Side-chain swaps in a minibinder for a FecR protein domain-containing protein

The target is a FecR protein domain-containing protein from Pseudomonadota.

Target sequence: MKRLFLPLCVGFGLTLSTAPFADDSVIGYIKTSTDETAIIEAGNKSKAGLGSAVHVGDIIKTDANGSAGLTLKDNTVLSIGPNTELKIEAYQFLPEQDRLELNASLLSGTLHYISGVIAKLKPEAVRLNTPTGVIAVRGTRFLVKIAE

Starting binder sequence: EISPNSLAIIKFPGSKKTLYIILIDEDGNAYYVEVPPPEKDKVLELKPDDPILIKINNSPDEMLKKFLNQ

Here is the predicted structure of the unmutated complex.
Amino acid sequence: MKRLFLPLCVGFGLTLSTAPFADDSVIGYIKTSTDETAIIEAGNKSKAGLGSAVHVGDIIKTDANGSAGLTLKDNTVLSIGPNTELKIEAYQFLPEQDRLELNASLLSGTLHYISGVIAKLKPEAVRLNTPTGVIAVRGTRFLVKIAE
Amino acid sequence: EISPNSLAIIKFPGSKKTLYIILIDEDGNAYYVEVPPPEKDKVLELKPDDPILIKINNSPDEMLKKFLNQ
Repeated sequence: MKRLFLPLCVGFGLTLSTAPFADDSVIGYIKTSTDETAIIEAGNKSKAGLGSAVHVGDIIKTDANGSAGLTLKDNTVLSIGPNTELKIEAYQFLPEQDRLELNASLLSGTLHYISGVIAKLKPEAVRLNTPTGVIAVRGTRFLVKIAE
Repeated sequence: EISPNSLAIIKFPGSKKTLYIILIDEDGNAYYVEVPPPEKDKVLELKPDDPILIKINNSPDEMLKKFLNQ
């Protein structure tokens, strides 16, 4: 009787060591926040803390004692003061494909905007919606306060 | 049609609230503007020499503190 050993399956020992894919849906991170700052994502409210990820469609909300700052992947800085509701409506930062967009809504409160790479490359791609109107920014930074 | 030296362009799709805005250009010059709701939709282009802009000659950081802490 001949013994037939099957050849060993060499080269299948690394199915686990591959790094997970990066989460490309993240558009930025909270860099500063107070305890009265929340992120609302798909209807789920959570506390915004240092390093919290931000996605398109997220609402950043503060109460009367709140403030927060977030930095987007193109280095745009958005800082909000008390009684503020800021929603990220659209964001694209793929300059090699000419896909540049930052569309945000300031529904109430205050915003300090510092321009990033999107505004430098394609200023018309940056829009801030407010109850009063849509602001297309051309400078390096601005502050907006919505009357109560 | 937009001027290359514009600081901001505001389109008014109908609104009831005043905006209070500080604009800061590439040279660090700061300008204050109040934008009341218009009666009709229009486009407002803000240029550095527009008379609606009030140039801030004092410390912009002090103005920023007051603006944000209200």

All structures and binding effects described here are computed by a model rather than measured.

Candidate 1. I'd call L19G+Q70D neutral for predicted binding, so the starting design remains the template, the best design so far. Glycine in the binder's second strand gives up leucine's packing against target T130, T132 and I146, and the terminal aspartate drops a hydrogen bond to target K145. New contacts elsewhere, including binder I21 against target I135, may compensate.

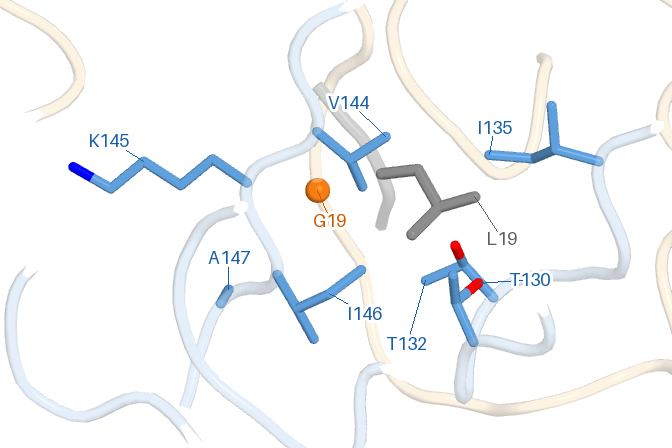
L19G near target T130, T132 and I146, with the old side chain gray, the new one orange and target residues blue. Throughout, dashed lines are the polar contacts of just the one model drawn; the text goes by what most predictions agree on, which may be fewer bonds.

Candidate 2. L68M versus the template: predicted to be equivalent, and not kept. In the binder's helix, leucine rests on target L143, whereas methionine reaches target I80, T110 and L111. This looks like an even trade between largely nonpolar contacts.

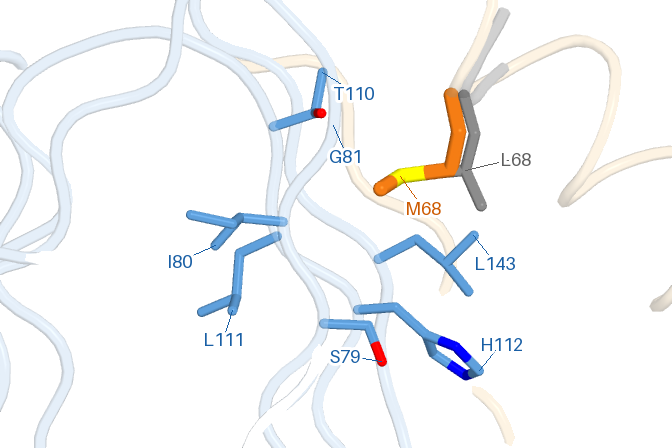
L68M beside target I80, T110, L111 and L143.

Candidate 3. With I9F+L64I, the binder is predicted to grip the target better, and this becomes the template. In the first strand, binder F9 keeps the backbone hydrogen bond to target A136 but loses isoleucine's packing there. In the helix, I64 meets target L143 as leucine does. These contacts do not explain the gain, and neither swap can be credited alone.

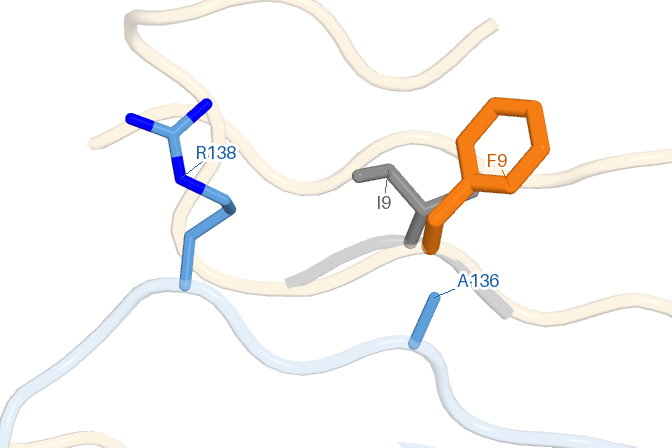
I9F beside target A136 and R138.

Candidate 4. With A8I+I22F, the modelled association seems to deteriorate, so the template stands. Binder position 8, in the first strand, goes from grazing target A136 to lying against V137. Second-strand F22 keeps the backbone pairing and packing with target L143, but binder D25 loses its backbone hydrogen bond to target T140. The larger ring may unsettle the end of that strand.

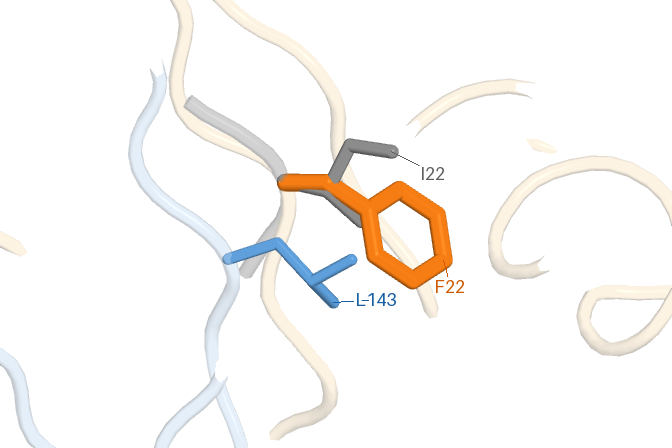
I22F beside target L143.

Candidate 5. I'd call I24V a predicted loser for binding, and it is set aside. Valine, one carbon smaller, preserves this second-strand position's backbone bonds to target T140 and R141 and its packing on R141. In the helix, binder I64 gains target H112 while binder F67 loses target V144. These shifts offer no clear cause.

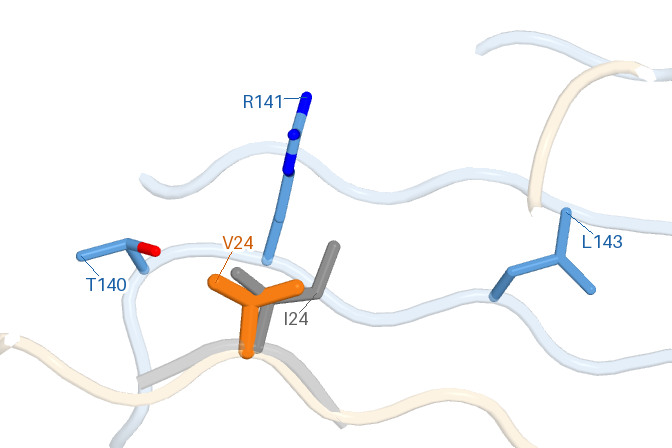
I24V beside target T140, R141 and L143.

Candidate 6. F9M+I22F versus the template: weaker in the prediction, so neither is kept. Binder positions 9 and 22 retain their backbone bonds to target A136 and L143, respectively, but binder D25 and E26 lose their hold on target T140. The D25 bond disappears in both candidates with I22F, which casts suspicion on that swap without isolating it.

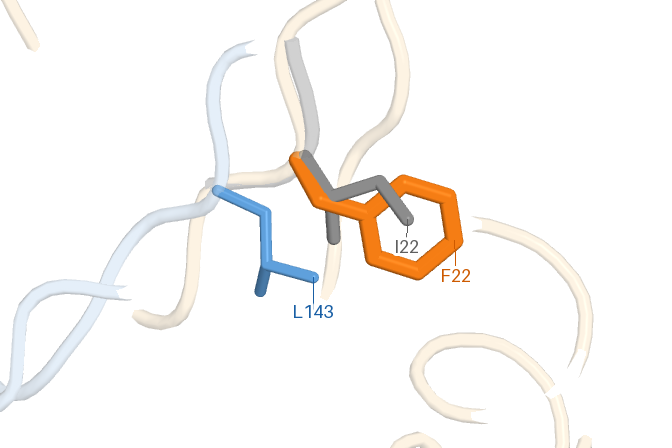
I22F next to target L143.

Candidate 7. With I2F+K17E, the binder is expected to grip the target worse, and the template is unchanged. Near the binder's N-terminus, I2 lies against target A136 and R138, whereas phenylalanine only brushes R138. Loop residue E17 keeps lysine's contacts with target T132 and I146 and adds P131. The cost may lie at position 2, or in binder D25 and E26 again releasing target T140.

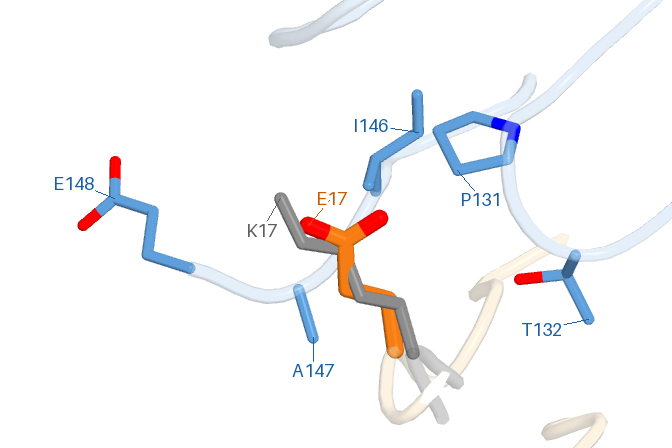
K17E beside target P131, T132, I146 and E148.

Candidate 8. With A8I+F12V, the computed association seems to hold, and the template stays. Binder I8 packs against target A136, which alanine only skims, and V12 adds target G133 to the existing T132 contact. The first strand appears to shift: binder L7 and F9 lose their backbone bonds to target R138 and A136 and both settle against target I135. The new packing may offset the lost pairing.

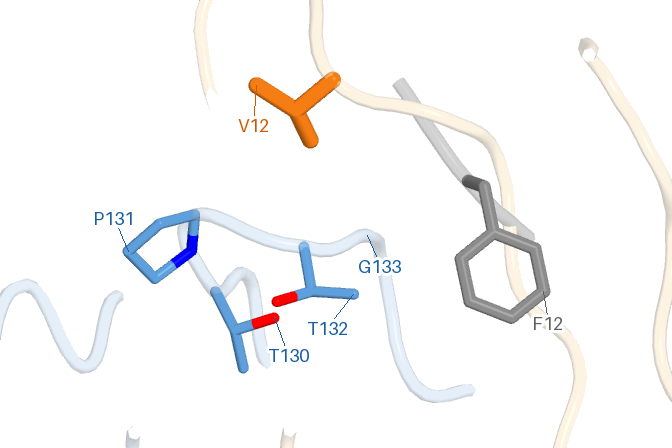
F12V near target T132 and G133, with the old binder laid onto the new pose.

Candidate 9. I'd call I24V+L68M a predicted winner for binding, and both swaps enter the template. Binder V24 still pairs with target T140 and R141. In the outgoing template, L68 touches target H112 and L143; the longer, flexible methionine keeps both and extends to S79 and I80. That wider reach may help. Yet I24V alone is predicted to hurt, and L68M is neutral in the starting design, so their effects seem to depend on the surrounding sequence.

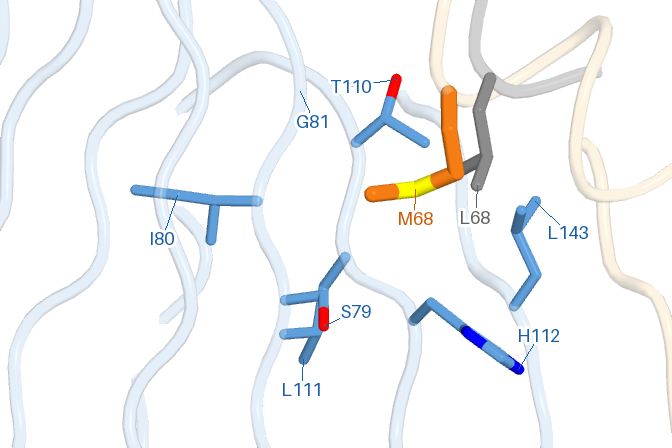
L68M beside target S79, I80, H112 and L143.

Candidate 10. F67N versus the template: predicted to be weaker, so phenylalanine stays. From the binder's helix, its ring covers target L143 and K145, while the small, polar asparagine reaches only L143. Lysine has a long hydrocarbon stem beneath its charge, and a broad nonpolar ring probably suits that surface better.

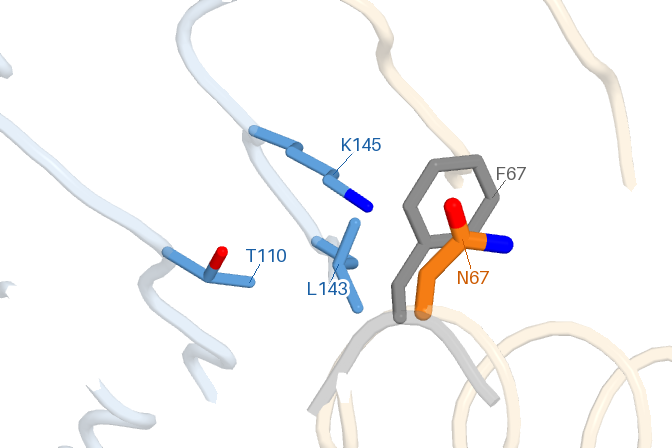
F67N beside target T110, L143 and K145.

Candidate 11. With V35I, the binder is predicted to grip the target far worse, and valine is retained. This third-strand position has no consistent target contact as valine and just grazes target T132 as isoleucine. Elsewhere, binder D61 loses its salt bridge to target R141, and binder Q70 its hydrogen bond to target K145. The extra carbon may disturb the binder's own packing and so alter how its helix meets the target.

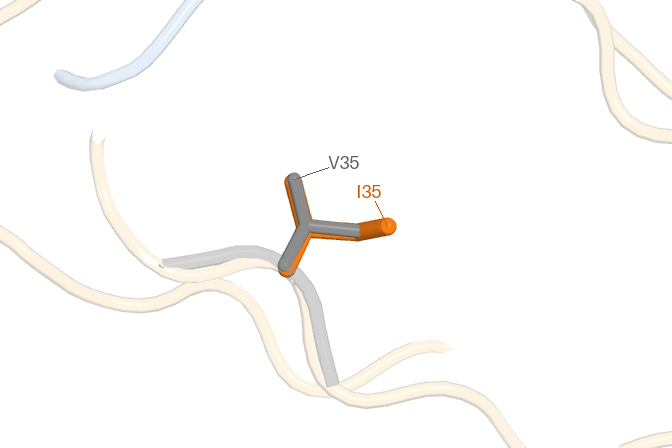
V35I, with no target residue close enough to be drawn.

Candidate 12. With I10A, the modelled association seems to hold, leaving the template as it is. Trimming this first-strand side chain removes its packing against target I135 and leaves a faint touch on V134. Binder L7 also loses its backbone bond to target R138, while binder F12 gains target G133. A visible hydrophobic contact, it appears, need not contribute much.

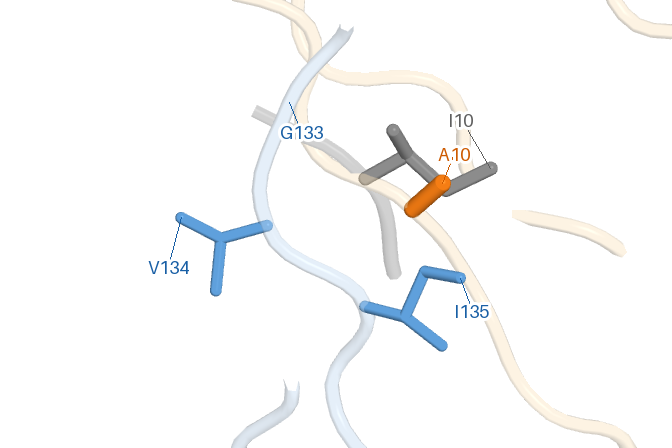
I10A beside target G133, V134 and I135.

Candidate 13. I'd call M68F a loser by a wide margin for predicted binding, so methionine stays. The ring still meets target S79, I80 and H112 and adds T110 and L111, but it leaves L143. Binder Q70 also loses its hydrogen bond to target K145. A rigid ring may fit this patch only by displacing the helix, whereas leucine and methionine can adapt.

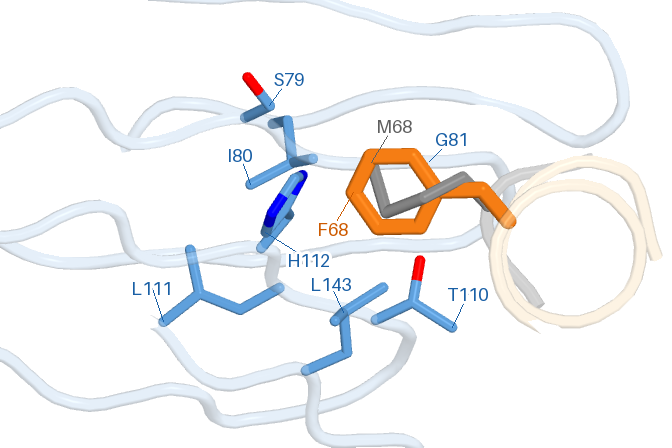
M68F among target S79, I80, T110, L111, H112 and L143.

Candidate 14. K17L+F67Q versus the template: computed to be weaker, and not carried forward. Binder L17 keeps the loop's contacts and adds target P131. Binder Q67 stays on target L143 but replaces packing against K145 with a hydrogen bond. As with F67N, an amide seems a poor substitute for the ring, although K17L may share the blame.

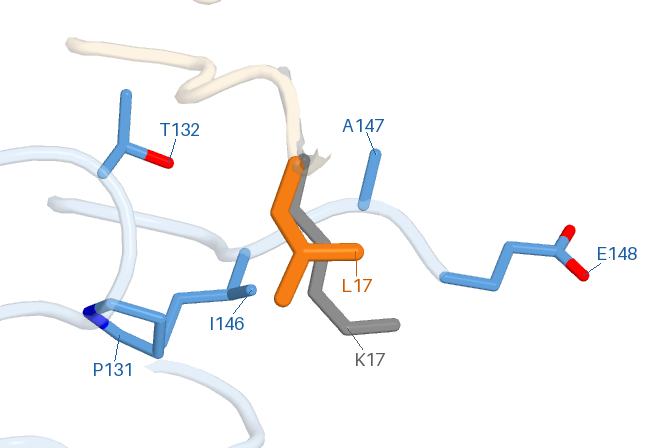
K17L beside target P131, T132 and I146.

Candidate 15. With V24Y+I64W, the binder is expected to grip the target worse, so both swaps are dropped. Binder Y24 lies against target R141 and L143 but forfeits the backbone pairing with T140 and R141. Binder W64 keeps target L143 and loses H112, while binder M68 loses target S79, I80 and H112. Two bulky aromatics probably crowd the region where strand and helix meet the target.

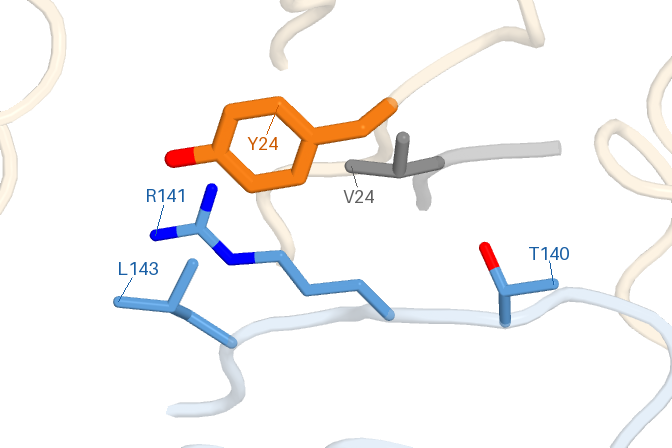
V24Y beside target T140, R141 and L143.

Candidate 16. With F12Y+L19D, the predicted association seems to deteriorate, and the template stands. Binder Y12 spreads from target T132 across P131 to V134 and gains a backbone bond to T132. Binder D19 hydrogen-bonds to target T132 and A147 but gives up leucine's packing on T130, I135 and I146. Since glycine is tolerated here in candidate 1, a charge beside nonpolar residues may matter more than the lost packing. The first strand also changes its pairing, so the cause is uncertain.

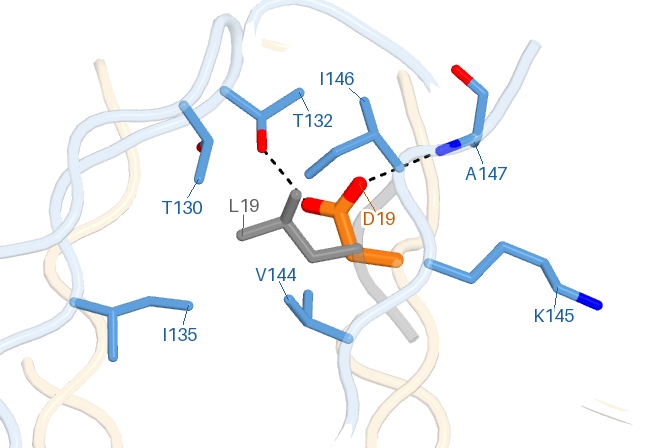
L19D among target T130, T132, I135, I146 and A147.

Candidate 17. I'd call K17E+I64N a heavy loser for predicted binding, and it is discarded. Binder E17 makes the same contacts as lysine, but N64 has no lasting contact where isoleucine covers target H112 and L143. The salt bridge from binder D61 to target R141 also goes. Losing a nonpolar helix anchor is a plausible cause, though K17E appears in candidate 7 as well and cannot be cleared.

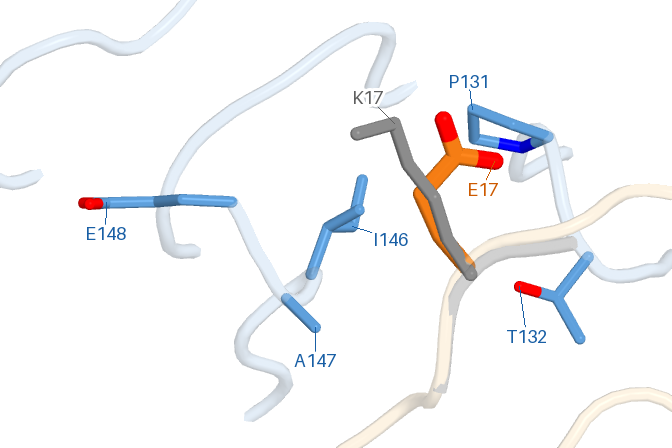
K17E next to target T132, I146 and E148.

Candidate 18. P13A versus the template: far stronger in the prediction, and it becomes the new template. In the loop after the binder's first strand, proline rests against target T132 and G133 but has no backbone NH to donate. Alanine has one, and it forms a backbone hydrogen bond with T132. Binder S15 now pairs backbone to backbone with target P131 too. The gain likely comes from extending the strand pairing into the loop.

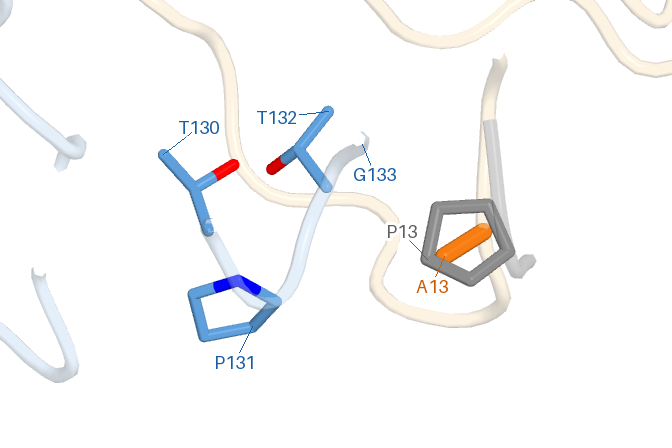
P13A beside target P131, T132 and G133.

Candidate 19. With K11R+E26D, the binder is predicted to grip the target worse, so neither swap is adopted. Both preserve charge. First-strand R11 keeps the backbone bond to target V134, and loop residue D26, like glutamate, only skims target G139 and T140. The contacts leave this loss unexplained.

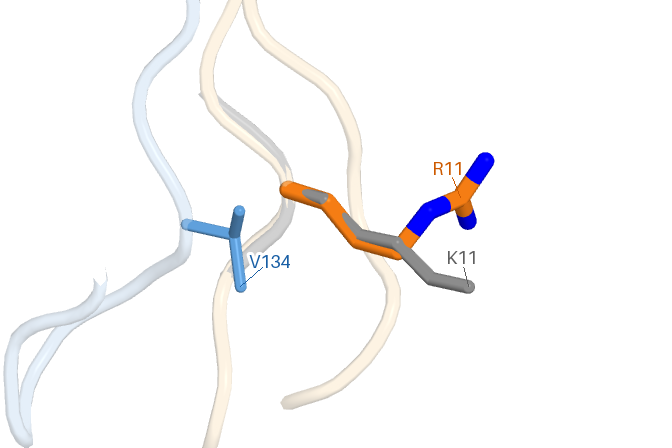
K11R beside target V134.

The best design overall is candidate 18, which carries I9F+P13A+I24V+L64I+L68M. It is predicted to bind far better than the starting design, and its interface is modelled with confidence.

Final binder sequence: EISPNSLAFIKFAGSKKTLYIILVDEDGNAYYVEVPPPEKDKVLELKPDDPILIKINNSPDEMIKKFMNQ

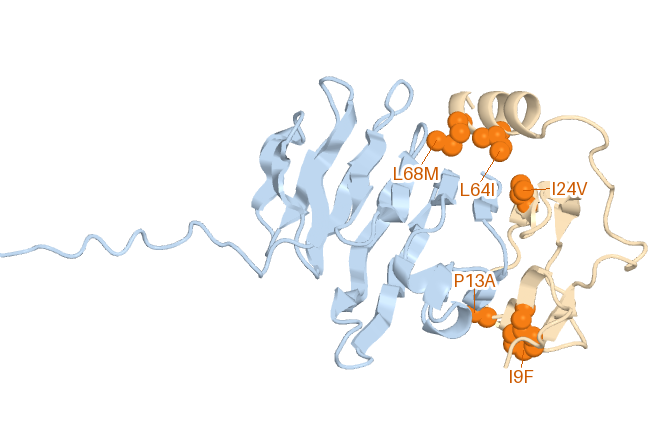
The final complex, with the target pale blue, the binder pale orange and the side chains that differ from the start as orange spheres.

The predictions favor a binder that pairs its backbone with two stretches of this target. Binder L7, F9, K11, A13 and S15 follow target R138 back to P131, while binder T18, Y20, V24 and the intervening I22 pair along target A147 to T140. The clearest gain comes from alanine in place of proline at binder position 13, probably because it frees a backbone NH. Modest branched side chains are favored at binder positions 22 and 24, where candidates carrying aromatics fare worse, and an uncharged residue looks safer at 19.

On the binder's helix, the predictions favor nonpolar side chains around target L143: isoleucine at 64, phenylalanine at 67 and flexible methionine at 68. Flanking them, binder D61 forms a salt bridge with target R141 and binder Q70 hydrogen-bonds to target K145. The changes to avoid are amide side chains at 67 and probably 64, phenylalanine at 68, paired bulky aromatics at 24 and 64, and even the small step to isoleucine at 35, a position that hardly meets the target.